# Minibinder mutations against a Deinococcus DUF192 domain-containing protein

Target sequence: MKTFLLAAALLLGAASAQIKLPAGVSPIEFASAEVTFTGKVTKTLSLEAAITPEQSERGLMYRTSMPKDAGMLFLLGVQDRRVAFWMKNTLIPLDIAYFNSQGTIVDILQMKPCKATEANCPTYPSSKPVVGAIEMNLGWFKKNSIKAGDKVTFKMKY

Starting binder, 93 residues: EDDIKPKGYFIKTVEEAKEFLNKYKDYIKKDLNPFFARLIVIELFKATRFLAKQKLSKKKKKKLKKIEKKLEKIIKKGGNAEEAFEELFNLVN

Modelled complex:
């Protein structure tokens, strides 16, 4: 038990770099998913998942860092539609991969941090209709040889 | 601009829930692509939770709670969502 708290302190080292909530902002618990990318290689990760409006709105806001293979799966609906993410209150740079209802990655974009004090945060629209997105640390998709056209699947770990 | 929505597009009205159910009623009866089948189950779960928050009769809320529990099991363990889909469809139509 005490040794696990030390390991949690190591995760809190990453988590203290992740979470710095302003006054009046409540914590949000996210779902978890096993996400598999399939392209030139196959890679499977455990990611956080946003499936409710509240989870999707929060996303990775307020995080000051995250582990190199951490990220978030966003499930937005079942109908392929054009969407745009923004980086409001998102303090770390991210890659975003948009995917359609066939599990195909259609776009990968790089997104810049946008602090609460900035008047306007840019949006990053999908180039084609999509049902979801996956956010990872900036450069993650290129480093792991995942590109547009590659496949993604998921299994919720509720 | 109207074609592009920040951070997603969620069921926000009873009419949108009906539109979802009507559009996908035949899909749930077929062998679906496993990826899309998982998306459908999650959307059913979202729709069920949305409807449970509306002003509805005690009887309808009780049915929604049962449907929600069925969908939670399917999300966790897998399984066929056809019965839950039909129950939700009949409840709102």
């Amino acid at each position: 038990m005490k040794t696990f708290l030390l390991a949690a302190a190591l995760l809190l080292g990453a988590a203290s770099a992740q979470i710095k909530l302003p006054a009046g902002v409540s914590p949000i618990e996210f779902a978890s998913a096993e996400v598999t990318f399939t392209g030139k290689v196959t890679k499977t990760l455990s990611l956080e998942a946003a499936i409710t409006p509240e989870q999707s709105e929060r996303g990775l806001m307020y995080r000051t860092s995250m582990p190199k293979d951490a990220g978030m799966l966003f499930l937005l609906g079942v109908q392929d539609r054009r969407v745009a993410f923004w980086m409001k209150n998102t303090l770390i740079p991210l890659d975003i991969a948009y995917f359609n209802s066939q599990g195909t990655i259609v776009d990968i974009l790089q997104m810049k941090p946008c602090k609460a004090t900035e008047a306007n945060c840019p949006t990053y629209p999908s180039s084609k209709p999509v049902v979801g997105a996956i956010e990872m640390n900036l450069g993650w998709f290129k480093k792991n040889s995942i590109k547009a056209g590659d496949k993604v699947t998921f299994k919720m770990k509720y | 601009e109207d074609d592009i929505k920040p951070k997603g597009y969620f069921i926000k009205t009873v009419e949108e829930a009906k539109e979802f159910l009507n559009k996908y009623k035949d899909y749930i009866k077929k062998d679906l692509n496993p990826f899309f089948a998982r998306l459908i189950v999650i959307e059913l779960f979202k729709a069920t939770r949305f409807l449970a928050k509306q002003k509805l009769s005690k009887k309808k809320k009780k049915k929604l709670k049962k449907i929600e529990k069925k969908l939670e099991k399917i999300i966790k363990k897998g399984g066929n969502a056809e019965e839950a889909f039909e129950e939700l469809f009949n409840l709102v139509n």

The site on this DUF192 protein combined hydrophobic strand residues (L75, V131, F154, M156), a loop from L76 to W86, and a stretch from I51 to E57. The binder met it mainly with its N-terminal loop and helix 2. All structures and outcomes here came from computational prediction, and none was measured in an assay. Each candidate was made from the current lead and compared with it.

## Candidate 1: I4Y and R38L

In the binder's N-terminal loop, I4 rested against target R82, V83 and A84. On helix 2, R38 lay against target F154 and hydrogen-bonded to its backbone. What I4Y with R38L did, in the prediction, was reduce binding, and the starting design stayed the lead.

Y4 kept only target A84, while L38 still touched F154 without the hydrogen bond. Neighbouring binder loop residues also lost contacts, so a loosened loop may have contributed.

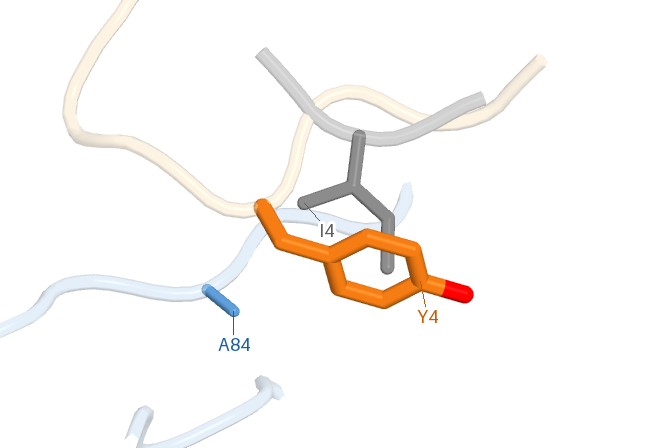
I4Y near target A84, with the old binder overlaid on the new pose, the old side chain gray, the new one orange and target residues blue. Throughout, dashed lines are the polar contacts of just the one model drawn; some don't hold up in repeat predictions, and the text doesn't count them.

## Candidate 2: F35Q and K76F

Binder F35, on helix 2, covered target F99, S101 to G103 and V152 to F154. K76, on helix 3, touched target Y158. With F35Q and K76F, the binder was predicted to grip the target better, and this became the current lead.

The binder settled into a different position. Q35 touched target T153 and hydrogen-bonded to the F154 backbone, while F76 reached target A31, T52 and Q55. Either an amide pairing with the strand or a ring covering new surface could have helped.

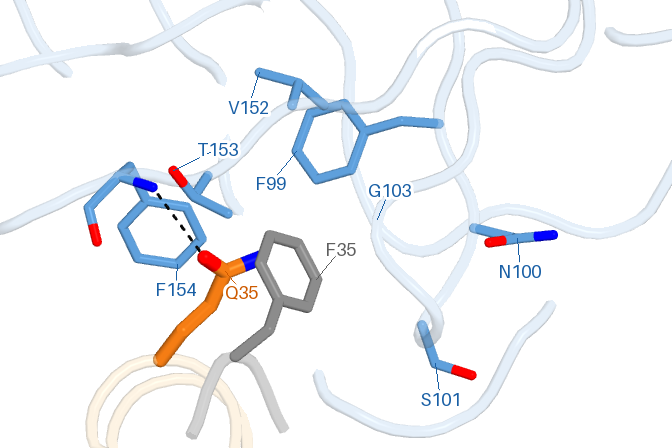
F35Q among target F99, S101, T153 and F154.

## Candidate 3: I4Y and I40L

Binder I4 lay along target R82 to A84, and I40, on helix 2, touched target V78. The modelled affinity conferred by I4Y and I40L trailed that of the current lead, so neither was kept.

L40 preserved the V78 contact, but Y4 only grazed target A84, and binder K5 lost its backbone hydrogen bond to target R82. The bulky ring may have been hard to accommodate in the loop as it then lay.

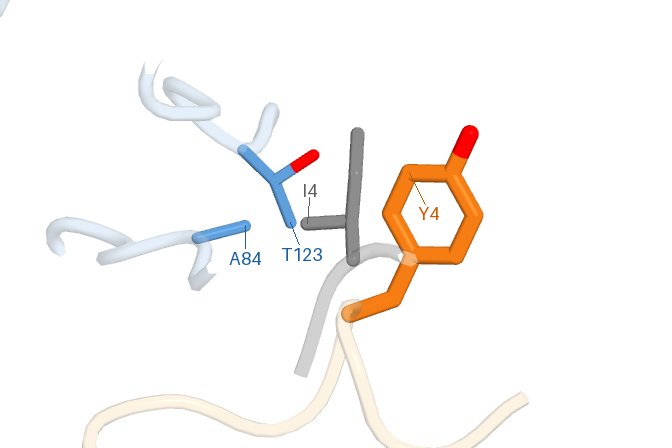
I4Y near target A84 and T123, with the old binder overlaid on the new pose.

## Candidate 4: Y9F and F10L

In the lead's N-terminal loop, Y9 touched target P53, and F10 sat against target L76, R81 and V83. The sequence containing Y9F and F10L was predicted to bind far more loosely and was dropped.

The binder could no longer be placed reliably. Although both changes were conservative, the loop may have needed the tyrosine hydroxyl, the broad phenylalanine ring, or both.

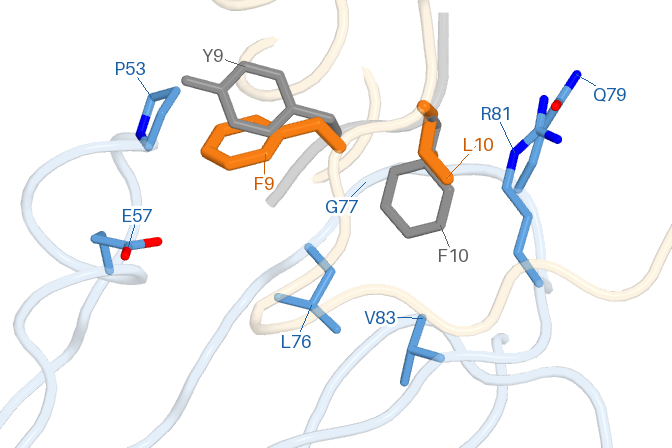
Y9F and F10L near target P53, L76, R81 and V83.

## Candidate 5: P6N and K77V

Consider P6N and K77V, at the margins of the interface: binder P6 brushed target A84, and K77, on helix 3, brushed target Y158. The pair greatly worsened predicted binding and was discarded.

N6 and V77 remained marginal, but binder I4 lost target R82 and V83, and K5 lost its backbone bond to R82. Proline may have held the loop in shape, though valine's poor fit to helices could also have mattered.

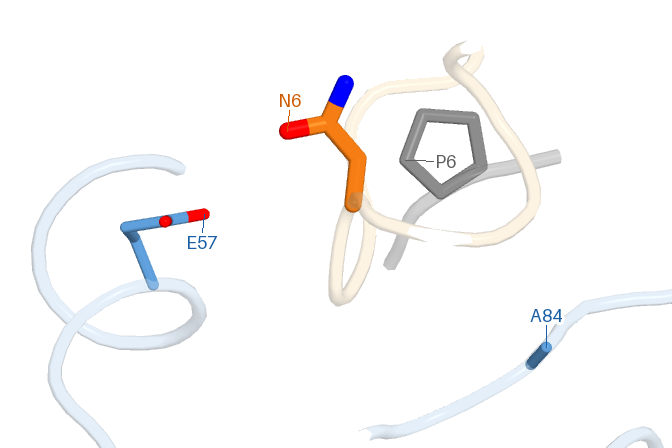
P6N beside target E57 and A84.

## Candidate 6: E43Q and R49E

On helix 2, binder E43 hydrogen-bonded to the target backbone at V78 and Q79 and to the Q79 side chain, and formed a salt bridge with target R81. Binder R49 paired with target E54. The affinity prediction for E43Q with R49E came back sharply down, leaving the lead unchanged.

No dependable placement emerged. Neutralising position 43 and putting an acid opposite target E54 probably spoiled the charge matching.

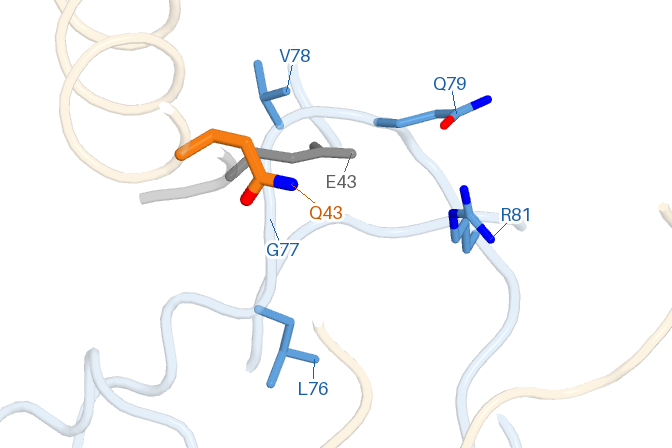
E43Q beside target V78, Q79 and R81.

## Candidate 7: I40L and K46N

Binder I40 touched target V78, while K46, further along helix 2, lay against target P53 and hydrogen-bonded to the L76 backbone. What I40L with K46N did was boost predicted binding, and both were carried into a new lead.

L40 stayed on V78. N46 kept P53 but bonded to the target I51 backbone instead. Binder K53 gained a salt bridge with target E54, and F76 reached target M156, although E43 lost its bridge to target R81. The shorter amide may have let the helix sit closer to target I51.

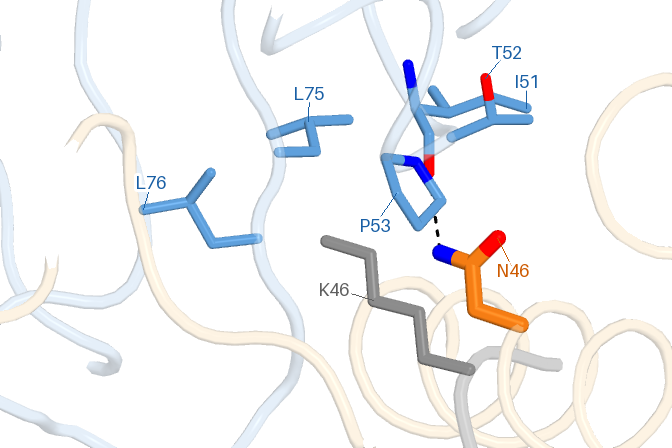
K46N among target I51, P53 and L76.

## Candidate 8: D2N and L39Q

Binder D2 had no consistent target partner. L39, on helix 2, filled a largely hydrophobic patch of target L75, G77, V78, V131 and F154. With D2N and L39Q, the modelled grip was worse, and the lead stood.

N2 skimmed target R82. Q39 hydrogen-bonded to the target backbone at G77 and V131, but lost V78, and binder I42 lost target L75. Those bonds probably did not repay burying a polar group where leucine had fitted.

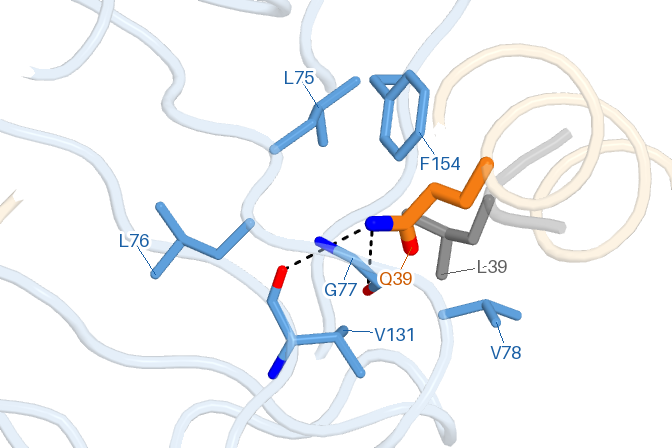
L39Q among target L75, G77, V131 and F154.

## Candidate 9: G8I and L39F

Binder G8 lightly touched target L76, V83 and F85, and L39 occupied the hydrophobic patch around target V131. The predicted affinity conferred by G8I and L39F fell short of the current lead's, and the pair was set aside.

I8 lay against target L76 and F85, and F39 reached target F99 while losing V78. The binder moved, and its I4 came away from target R82 to A84. Extra bulk at either position may have displaced it.

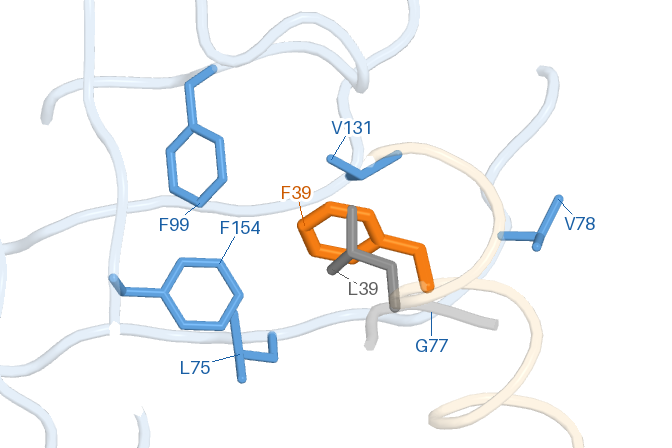
L39F among target L75, F99, V131 and F154.

## Candidate 10: Y9R and I75L

Binder Y9 lay against target R81, and I75, on helix 3, touched target I51 and M156. The sequence containing Y9R and I75L bound far more loosely in the model and was not kept.

R9 put a positive charge close to target R81, where repulsion was likely. L75 on the binder lost target M156, and the adjacent F76 lost target A31 and K157, so both regions may have suffered.

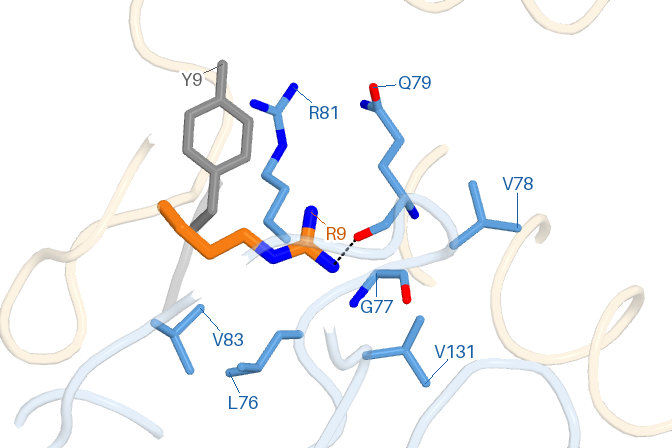
Y9R near target Q79, R81 and V83.

## Candidate 11: K7L and I42F

Consider K7L and I42F. Binder K7 touched target F85 and W86 and made a backbone hydrogen bond with A84, while I42, on helix 2, met target I51 and L75. Together the mutations severely weakened predicted binding, so the lead remained.

L7 kept the backbone bond and F85, trading W86 for target S56 and E57. F42 added target F154 and M156, but binder L39 lost target L75 and G77, and E43 lost packing against target Q79. The ring may have crowded its helix neighbours off the surface.

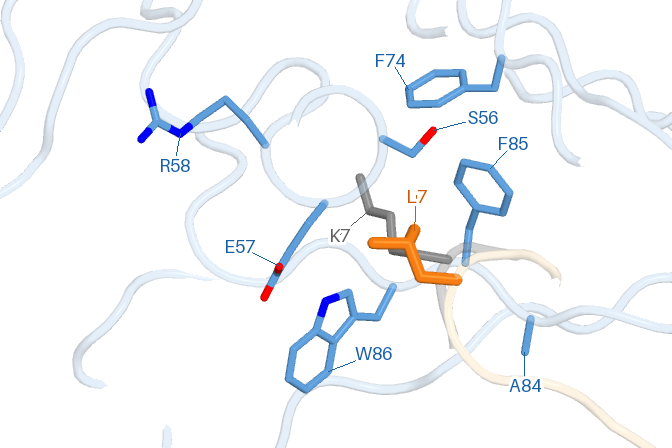
K7L near target S56, E57, F85 and W86.

## Candidate 12: E43V and N46D

Binder E43 hydrogen-bonded to target V78 and Q79, and N46 to the target I51 backbone. For E43V with N46D, predicted affinity went steeply down, and both were rejected.

The model found no reliable binding position. Valine could not make glutamate's side-chain hydrogen bonds, and aspartate lacked asparagine's donor group, so both polar anchors may have been lost.

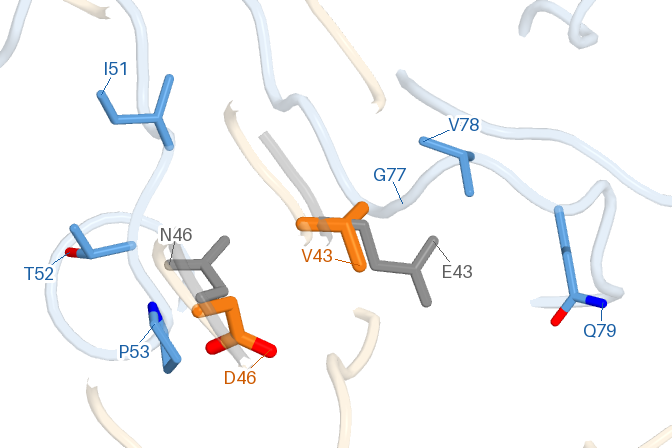
E43V and N46D near target I51, P53, V78 and Q79.

## Candidate 13: I4A and K7D

Binder I4 touched target R82 to A84 and P125, and K7 lay along target A84 to W86. What I4A with K7D did was leave predicted binding about as it was, so the lead was retained.

A4 only brushed target A84 and T123, and D7 had no lasting contact. The binder repositioned, with Y9 gaining target L76 and a backbone hydrogen bond to R81. This may have compensated, suggesting that neither original side chain was indispensable.

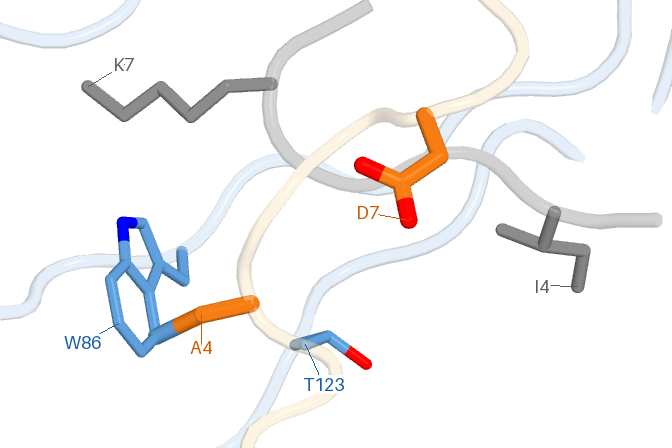
I4A and K7D near target W86 and T123, with the old binder overlaid on the new pose.

## Candidate 14: Y24F and E43L

Binder Y24, on helix 1, touched target V78 and Q79, the residues to which E43 hydrogen-bonded. With Y24F and E43L, the computed grip was far worse, and neither went forward.

F24 lost regular contact, and L43 touched target V78 without hydrogen bonding. Every replacement of E43 had accompanied a large predicted loss, suggesting that this target loop favoured a carboxylate, although position 43 was never changed alone.

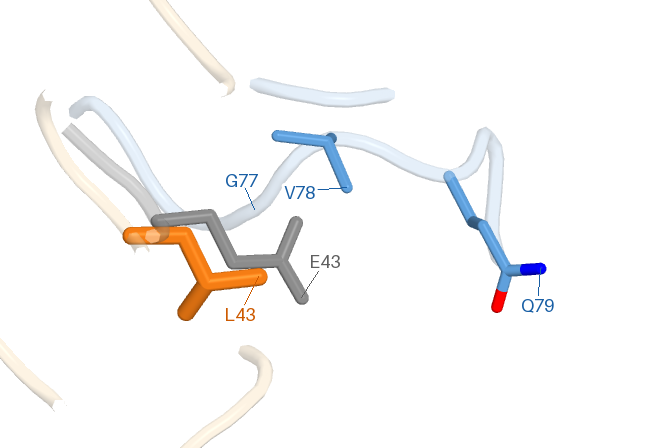
E43L beside target G77, V78 and Q79.

## Candidate 15: D3I and R38L

Binder D3 just reached target R82, and R38 lay against target F154 with no hydrogen bond in this lead. The predicted affinity conferred by D3I and R38L exceeded that of the current lead, and this candidate replaced it.

I3 took over the surface of target R82 to A84 and P125, while binder I4 moved toward target R81. L38 covered target F154 and M156. Both added hydrophobic contact, a plausible source of the gain. Unlike in candidate 1, R38L gave up no hydrogen bond.

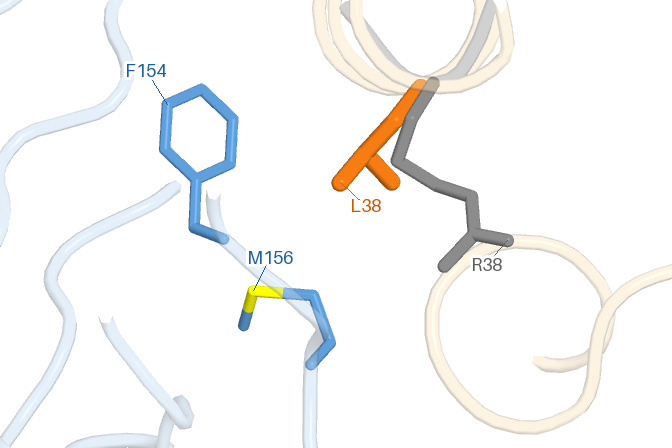
R38L beside target F154 and M156.

## Candidate 16: I4Y and F36I

Binder I4 now touched target R81 and V83 and made backbone hydrogen bonds with R82 and A84. F36, on helix 2, met target V78. The sequence containing I4Y and F36I was predicted to bind about as tightly, and the lead was unchanged.

Y4 lost V83 but kept R81 and the backbone bonds, while I36 made only glancing contacts. Binder E1 gained a salt bridge with target R82. With I3 covering the adjacent surface, the side chain at position 4 probably mattered less.

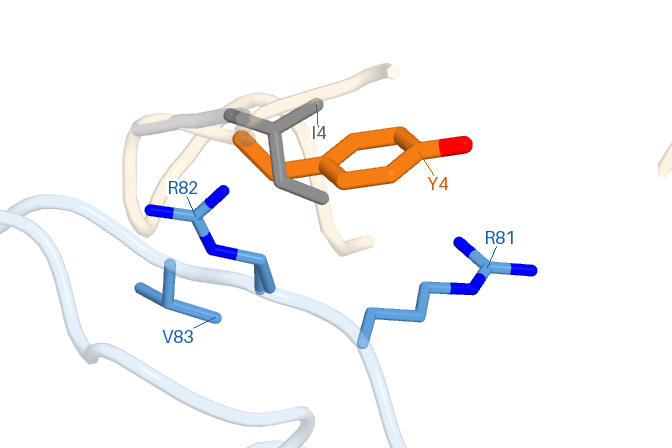
I4Y beside target R81, R82 and V83.

## Candidate 17: I4Y and I74V

Consider I4Y again, at the position facing target R81 to A84, paired with I74V at a helix 3 residue with no persistent target contact. Predicted binding was about the same, and neither mutation was adopted.

Y4 again kept target R81 and its backbone bonds, and V74 stayed out of the interface. This supported the idea that position 4 now contributed mainly through its backbone.

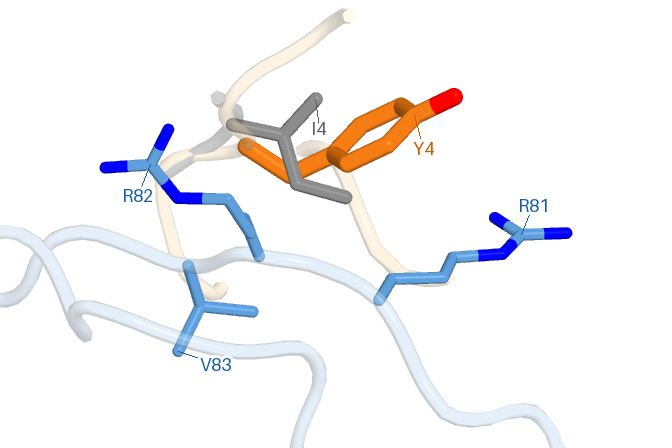
I4Y with target R81, R82 and V83.

## The final lead

Candidate 15 was the best overall, carrying D3I, F35Q, R38L, I40L, K46N and K76F. Its interface was confidently modelled, and its predicted binding was far better than the starting design's.

Final sequence: EDIIKPKGYFIKTVEEAKEFLNKYKDYIKKDLNPQFALLLVIELFNATRFLAKQKLSKKKKKKLKKIEKKLEKIIFKGGNAEEAFEELFNLVN

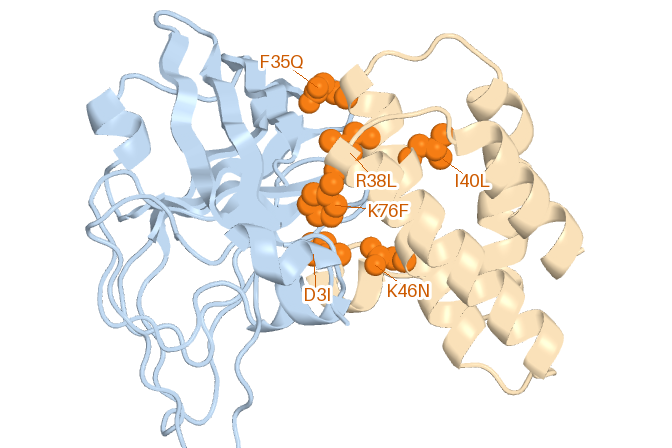
The final complex, with the target pale blue, the binder pale orange and side chains differing from the start as orange spheres.

## What this target wants from a binder

Because mutations came in pairs, individual preferences remain inferences. On binder helix 2, the predictions favoured leucine at 39 and isoleucine at 42 against the patch around target L75, with leucine at 38 over target F154 and M156. They favoured polar anchors alongside: glutamine at 35, glutamate at 43 and asparagine at 46, bonding to the target backbone at F154, V78 and I51 respectively. Positive charges at binder 49 and 53 suited target E54.

In the binder's N-terminal loop, the predictions favoured isoleucine at 3, backbone pairing with target R82 and A84, and retention of P6, Y9 and F10. On helix 3, they favoured I75 and F76 against target I51 and M156. Binder positions 4, 7, 36 and 74 tolerated change in some backgrounds.

The predictions argued against replacing binder E43, burying a polar side chain at 39, putting aromatic bulk at 39 or 42, and placing like charges opposite target R81 or E54.